Reading a minibinder interface, edit by edit

The surface our binder covers is mostly loop, with a little helix at one edge, and it mixes methionines and prolines with histidines, lysines and other polar side chains. It belongs to a desulfoferrodoxin ferrous iron-binding domain-containing protein from Candidatus Portnoybacteria.

Target: MLISFPENPEKLTAFEKMHIPAVWLLGSQIKVTVGEKPHLMMPNHFIEWIELYDGEECLARVELRPQQKAEFIVDIGGRVGYFKARALCSQHGLWQSGWR

Starting binder: SKEERYLWKAAGAVSKAAEAAEEGDDKKFSKYIEEALSYFLAAIKEDPDAKDYAGFLLEMLENIEKKSPDGSAKKNPSFKKAKRIIEKLAKEN

Here is the predicted structure of the unmutated complex.
């Protein structure tokens, strides 16, 4: 499965803002949204799942259905790591955040 | 938010239009397409950043065209108007 990348990382299109996961470090919690602009979650076009990683370790995964918001929050306590998220769109494939 | 609810309603109306097109019900098709455009324009009135969703809605409309067995969706006046407006909004983004 190929990962999609922005055409211009300095100026994301609206399409890219809806697909590239955004990772928010909120004290003891991490919130992941897909994306910076919320992706609509329709029966034939939705975000199927989101994964959060610390390095190569998958810390959390949520499987989503239409009508759900494309987001989750996970408590990481005092964990220090290098976090990234991945998300699969039913129509537009796999997208990945930068490292946080 | 009120803008987000309008966006969901717009996408929902496009989905209902797709169902009407499969049934061959031109009157329902026109009604739902007009509702979809109306909800989308209402979303933009609430928050201009809703224009960012023009591409999302355009893909849904294009899918209806692809699946129209006799090409009737493409010829429908309401559909042509909505698609033209949404295409223009997508270009401004």
């Amino acid at each position: 499965m190929l990962i999609s990348f922005p055409e211009n990382p300095e100026k994301l299109t609206a399409f890219e803002k809806m697909h590239i996961p955004a990772v928010w470090l909120l004290g003891s919690q991490i919130k992941v949204t897909v994306g910076e602009k919320p992706h609509l979650m329709m029966p034939n076009h939705f975000i199927e799942w989101i994964e959060l990683y610390d390095g190569e370790e998958c810390l959390a995964r949520v499987e989503l259905r239409p009508q759900q918001k494309a987001e989750f929050i996970v408590d990481i306590g005092g964990r220090v790591g290098y976090f990234k998220a991945r998300a699969l769109c039913s129509q537009h494939g796999l997208w990945q955040s930068g490292w946080r | 938010s009120k803008e987000e609810r309008y966006l969901w309603k717009a996408a929902g109306a496009v989905s209902k239009a797709a169902e009407a097109a499969e049934e061959g019900d031109d009157k329902k098709f026109s009604k739902y397409i007009e509702e979809a455009l109306s909800y989308f324009l209402a979303a933009i009135k609430e928050d201009p950043d809703a224009k960012d969703y023009a591409g999302f809605l355009l893909e849904m409309l294009e899918n209806i065209e692809k699946k129209s067995p006799d090409g009737s969706a493409k010829k429908n006046p309401s559909f042509k108007k909505a698609k033209r407006i949404i295409e223009k909004l997508a270009k401004e983004n």

The binder has 93 residues and meets the target with helices 1 and 3. Every structure and binding outcome here is computed, and nothing has been measured. Each round edits the running best, initially the starting binder.

Problem: How does D to F at position 49, in helix 3, look for predicted binding?

Solution: Poor; it deteriorates. The backbone of binder D49 hydrogen-bonds to target K37, and the variant cannot be placed reliably. Phenylalanine keeps that backbone, so the contact alone does not explain the loss. We keep D49.

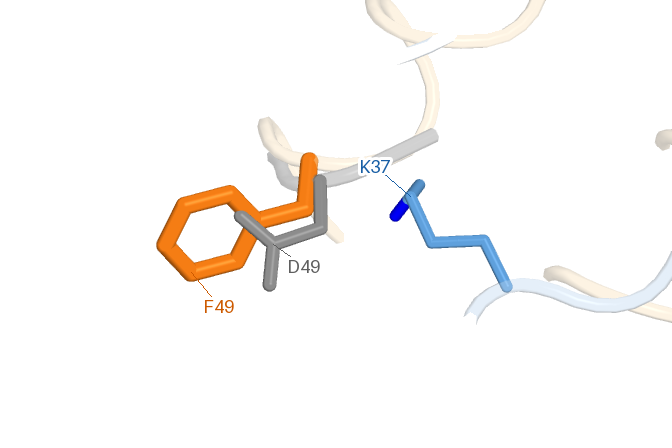
D to F at position 49 near target K37, with the old side chain gray, the new one orange and target residues blue. The close-ups each come from a single predicted structure, whose polar contacts are dashed; only those that persist from model to model count as bonds in the text.

Problem: How's predicted binding affected by D to N at position 52, in helix 3?

Solution: Very negatively. Binder D52 rests against target A14 and K37, forming a salt bridge with the lysine. The variant's placement is uncertain, but asparagine is nearly the same shape without the charge, which suggests the charge matters. D52 stays.

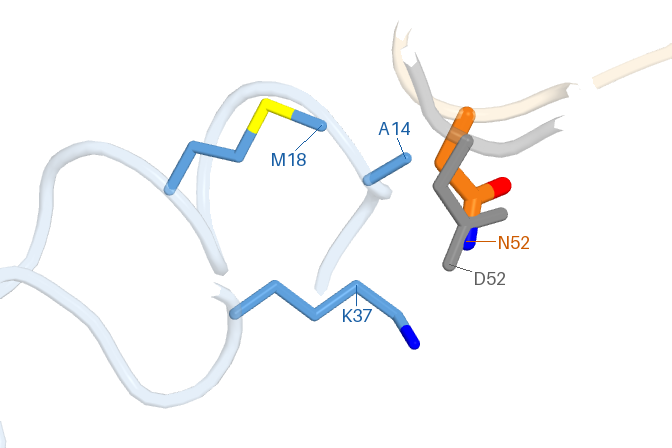
D to N at position 52, with target A14, M18 and K37.

Problem: Can you tell me if M to E at position 60, in helix 3, compromises predicted binding?

Solution: It doesn't; it strengthens it. The methionine makes no lasting contact, whereas glutamate lies against target M42 and N44 and hydrogen-bonds to the side chain and backbone of N44. A carboxylate reaching these donors probably explains the gain. Elsewhere, binder W8 and F56 leave target L40, while binder W8, S15 and F56 pick up target K69, P43 and M18, respectively. E60 joins the running best.

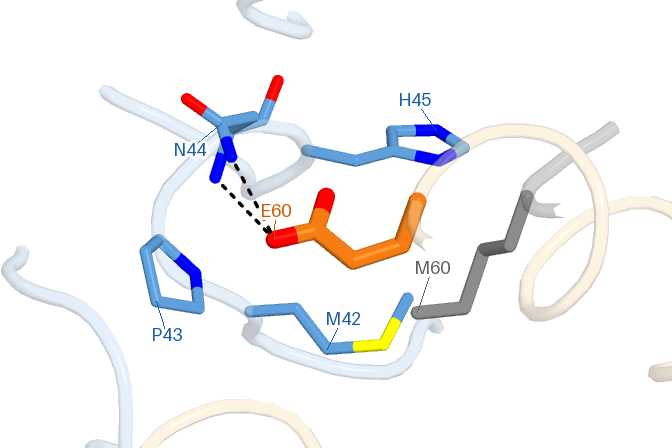
M to E at position 60, with target M42, P43, N44 and H45.

Problem: Is the variant with S to A at position 15, F to Y at position 56 and E to Y at position 60 a predicted improvement or regression over the running best?

Solution: A large regression. Binder A15, in helix 1, still touches target P43. Binder Y56, in helix 3, gains hydrogen bonds to the backbone of target L40 and H45 but leaves M18 and H19. Binder Y60 bonds to the backbone of target P43 and gives up N44, while binder N63 loses target N44 and Q91. We cannot apportion blame, and none of the edits is kept.

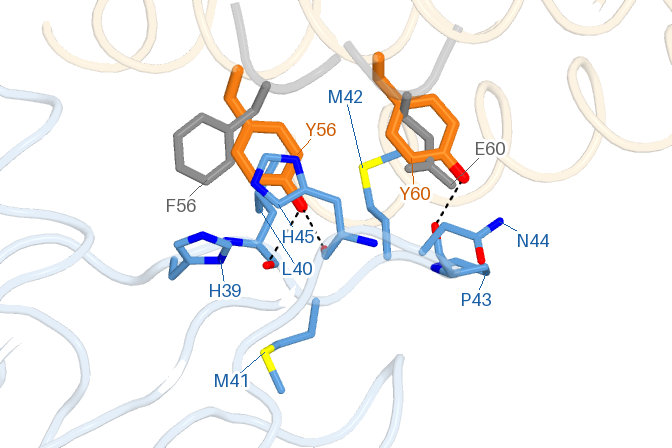
F to Y at position 56 and E to Y at position 60, with the target stretch from H39 to H45.

Problem: How does D to M at position 52 look for predicted binding?

Solution: Very poor; it deteriorates sharply. Methionine keeps contact with target A14 and K37 and adds M18, but the salt bridge disappears, as does binder N63's hydrogen bond to target Q91. Extra packing apparently cannot replace the charge, so D52 remains.

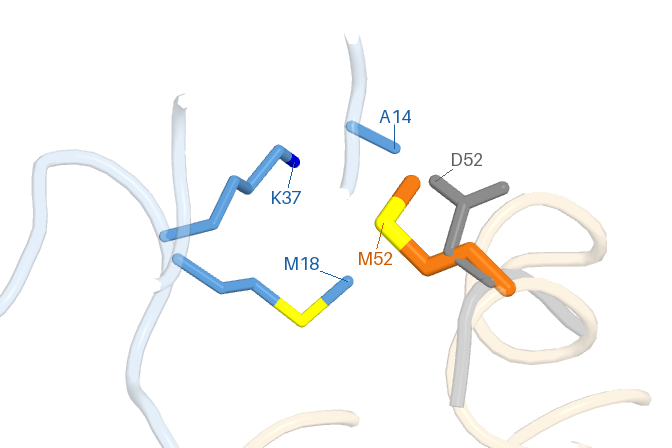
D to M at position 52, with target A14, M18 and K37.

Problem: How's predicted binding affected by W to R at position 8, in helix 1?

Solution: It isn't, really. The tryptophan lies against target M41 and K69. Arginine retains only K69, bringing like charges together, while binder F56 gains target F15. The site seems forgiving, but with no advantage to the edit, W8 stays.

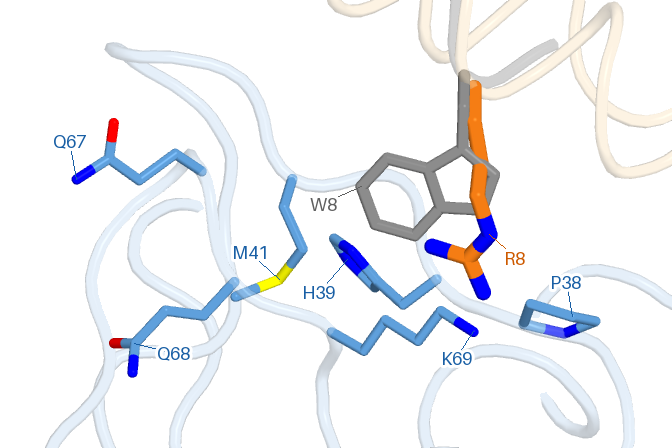
W to R at position 8, with target residues including M41 and K69.

Problem: Can you tell me if F to M at position 56 compromises predicted binding?

Solution: No, it strengthens it. The phenylalanine touches target M18, H19, H39 and H45. Methionine gives up H19 and adds L40 and M42. Binder A11 also reaches target L40, and binder V14 and L57 reach target M42. Replacing a rigid ring with a flexible chain may let both helices settle against the loop. M56 is carried forward.

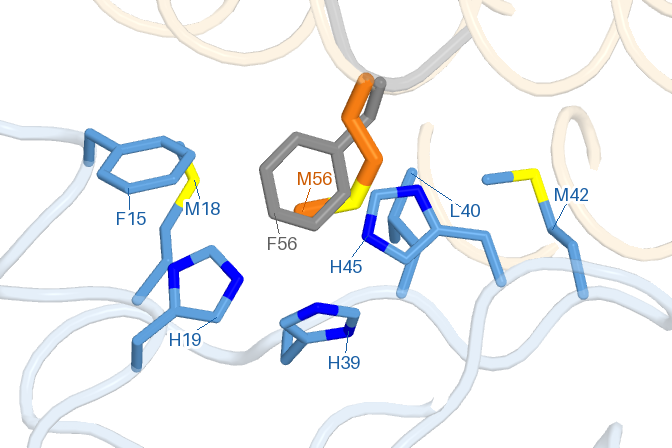
F to M at position 56, with target residues including M18, H39, L40, M42 and H45.

Problem: Is the variant with Y to S at position 53, E to V at position 59 and E to D at position 60, all in helix 3, a predicted improvement or regression?

Solution: A severe regression, with no trustworthy bound arrangement. In the running best, binder Y53 packs against target M18, P38 and L40, binder E59 hydrogen-bonds to target H92, and binder E60 to target N44 and the H45 backbone. The edits remove a ring, remove a carboxylate and shorten another's reach. Any could be responsible, and all are dropped.

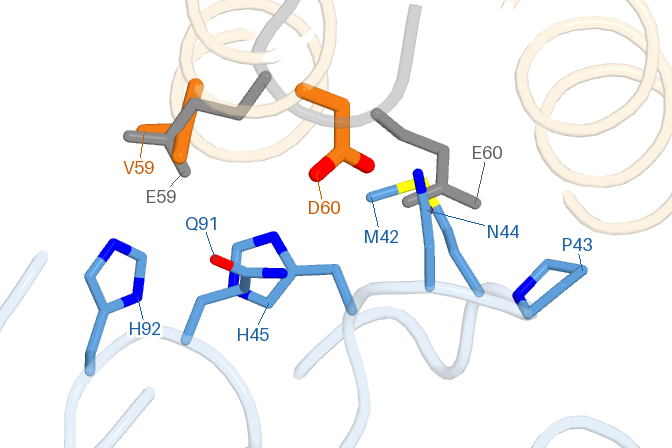
E to D at position 60 and E to V at position 59, with target residues including N44, H45 and H92.

Problem: How does M to Y at position 56 look for predicted binding?

Solution: Very poor; it falls steeply. Tyrosine hydrogen-bonds to the backbone of target L40 and H45 but loses M18. Meanwhile binder L57 leaves target M42, binder E59 loses its bond to target H92, and binder E60 its bond to the target N44 backbone. Accommodating the ring and its hydroxyl may pull helix 3 out of position. We keep M56.

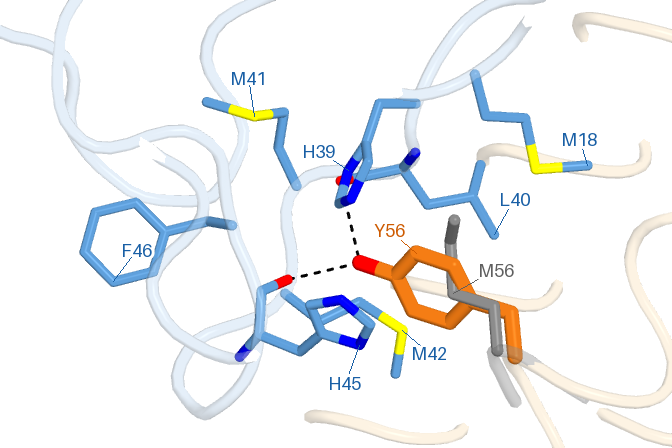
M to Y at position 56, with target residues including M18, L40, M42 and H45.

Problem: How's predicted binding affected by W to Q at position 8?

Solution: Hardly at all. Glutamine abandons target M41 and K69 and finds no stable partner. As with arginine, the tryptophan's contacts appear dispensable. The running best is unchanged.

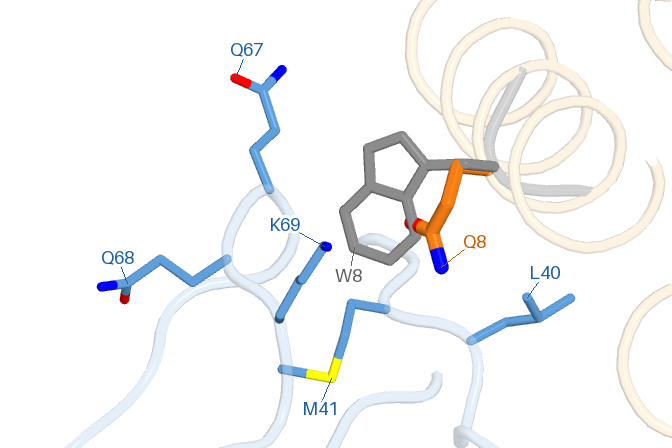
W to Q at position 8, with target residues including M41 and K69.

Problem: Can you tell me if E to I at position 4, in helix 1, compromises predicted binding?

Solution: No, it is intact, at about the same level. The glutamate has no regular partner, while isoleucine meets target P38. The nonpolar pairing is reasonable but seemingly adds little, and it is not adopted in this round.

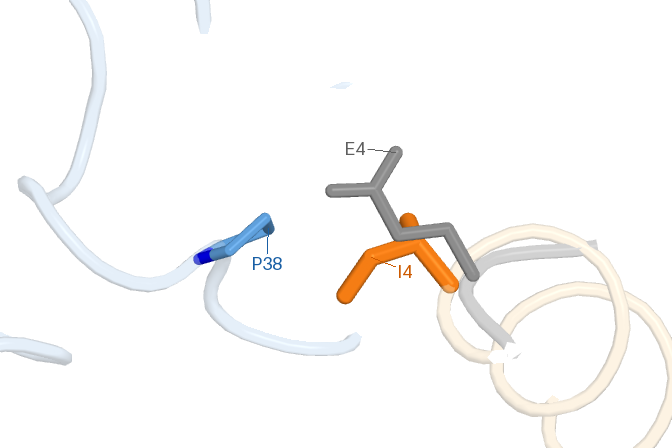
E to I at position 4, with target P38.

Problem: Is the variant with A to G at position 11, D to G at position 52 and M to Y at position 56 a predicted improvement or regression?

Solution: A large regression, and its position on the target is unresolved. Binder A11, in helix 1, loses the methyl that meets target L40 and M42, and position 52 loses the charge facing target K37. Glycines can also loosen helices. Since Y56 is very costly alone, we cannot judge either glycine separately. Nothing is kept.

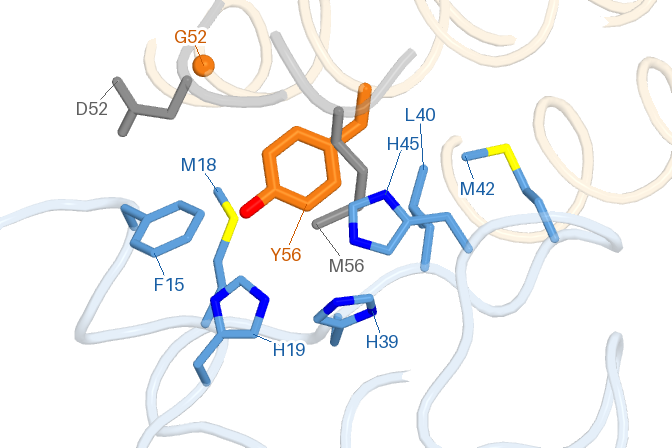
M to Y at position 56 and D to G at position 52, with target residues including M18, H39, L40 and M42.

Problem: How does M to S at position 56 look for predicted binding?

Solution: Unremarkable, with binding essentially unchanged. Serine only grazes target M18, M42 and H45, where methionine packs broadly. Avoiding an aromatic ring here may therefore matter more than filling the space. M56 remains.

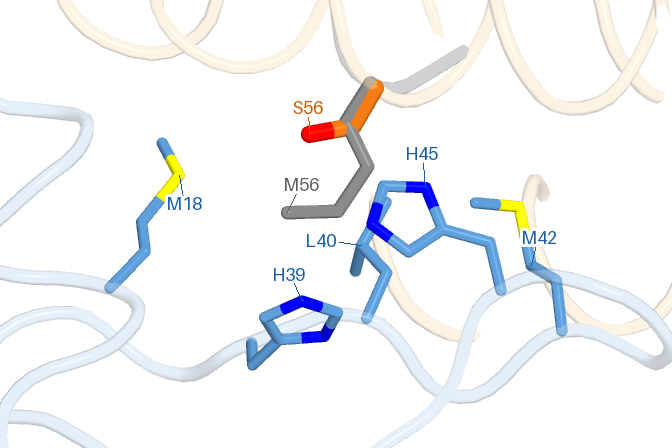
M to S at position 56, with target M18, H39, L40, M42 and H45.

Problem: How's predicted binding affected by E to F at position 60?

Solution: Very negatively. Phenylalanine leans on target M42 and P43 but cannot make glutamate's hydrogen bonds to N44 and H45. Binder L57 also loses target M42, and binder N63 loses target N44 and Q91. This spot seems to need a hydrogen-bond acceptor, so E60 stays.

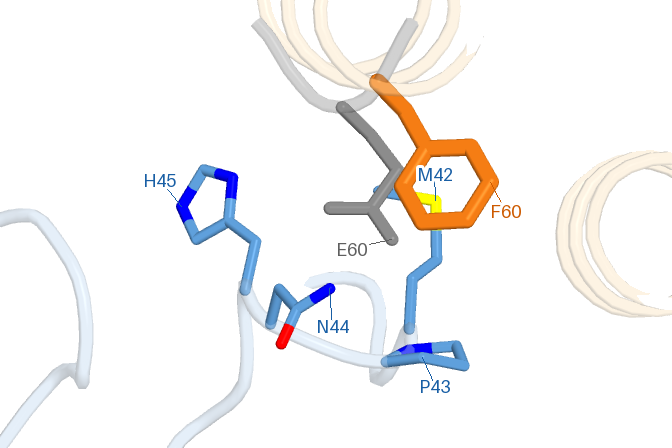
E to F at position 60, with target M42, P43, N44 and H45.

Problem: Can you tell me if Y to F at position 53 compromises predicted binding?

Solution: Yes, severely. The ring still meets target M18 and L40, but it trades P38 for K37 and loses the hydrogen bond to the P38 backbone. Only a hydroxyl is removed, which points to that bond as an anchor. We keep Y53.

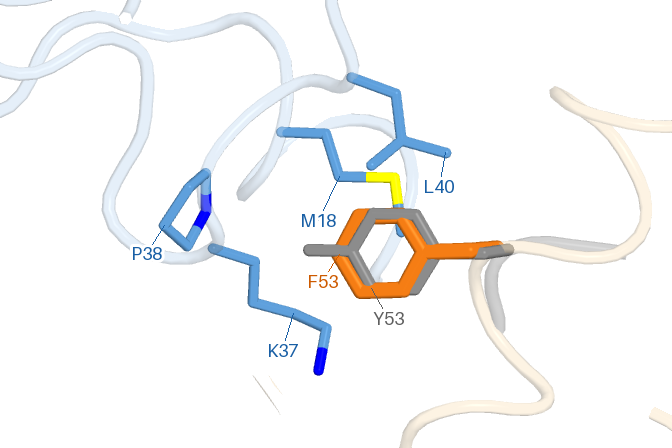
Y to F at position 53, with target M18, K37, P38 and L40.

Problem: Is the variant with E to I at position 4, A to V at position 18 and G to E at position 55 a predicted improvement or regression?

Solution: An improvement. In helix 1, binder I4 meets target P38, and V18 packs against target P43, which alanine merely brushes, although binder A11 leaves target L40. Position 55 has no persistent contact before or after, but replacing glycine may steady helix 3. I4 alone is about neutral, and the other edits are not tested separately, so credit belongs to the set. All three are carried forward.

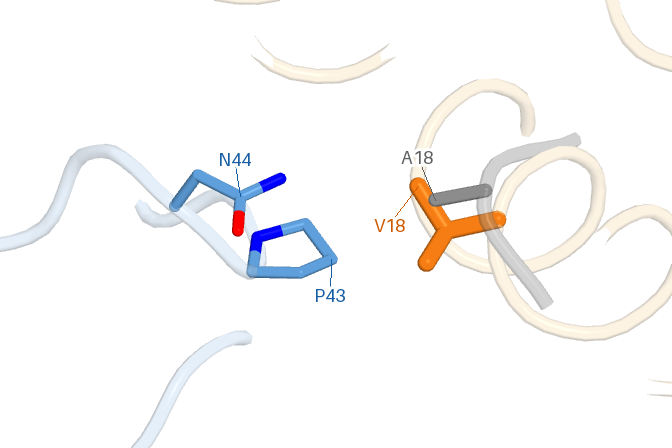
A to V at position 18, with target P43 and N44.

Problem: How does S to A at position 15 look for predicted binding?

Solution: Unremarkable; it is about the same. Both side chains touch target P43, and alanine adds Q67. The hydroxyl appears unnecessary, but removing it brings no clear gain, so S15 stays.

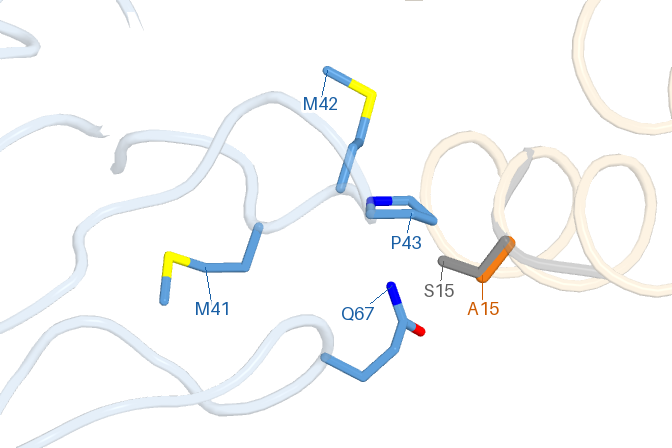
S to A at position 15, with target M41, M42, P43 and Q67.

The overall best design carries I4, V18, E55, M56 and E60. Its modelled interface is confident, and it is predicted to bind far better than the start.

Final binder: SKEIRYLWKAAGAVSKAVEAAEEGDDKKFSKYIEEALSYFLAAIKEDPDAKDYAEMLLEELENIEKKSPDGSAKKNPSFKKAKRIIEKLAKEN

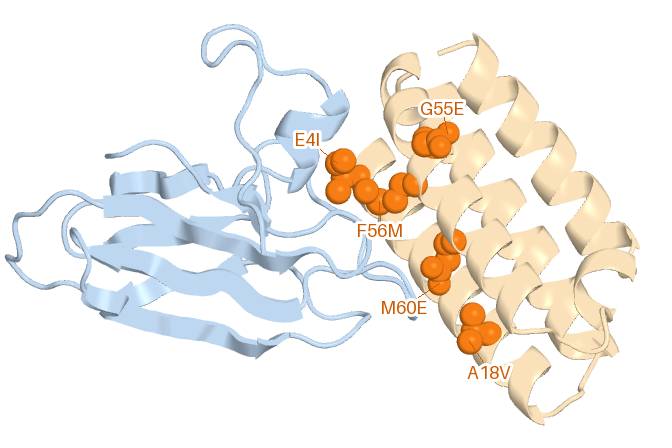
The final complex, with the target pale blue, the binder pale orange and side chains that differ from the start as orange spheres.

What does this target want? The predictions favor polar anchors along binder helix 3: an aspartate at 52 for target K37, a tyrosine at 53 for the target P38 backbone, and a glutamate at 60 for target N44 and H45. Binder E59, N63 and K67 add hydrogen bonds to target H92, Q91 and N44, respectively, though none is tested alone. Among the anchors, position 56 favors methionine and tolerates serine.

Helix 1 supplies packing around target P38, M42 and P43. It tolerates the changes tried singly at 4, 8 and 15, and I4 and V18 are favored as a set with E55. The predictions argue against neutralizing position 52, removing the hydroxyl at 53, and placing phenylalanine at 49 or 60 or tyrosine at 56, even where the new side chain makes contacts of its own.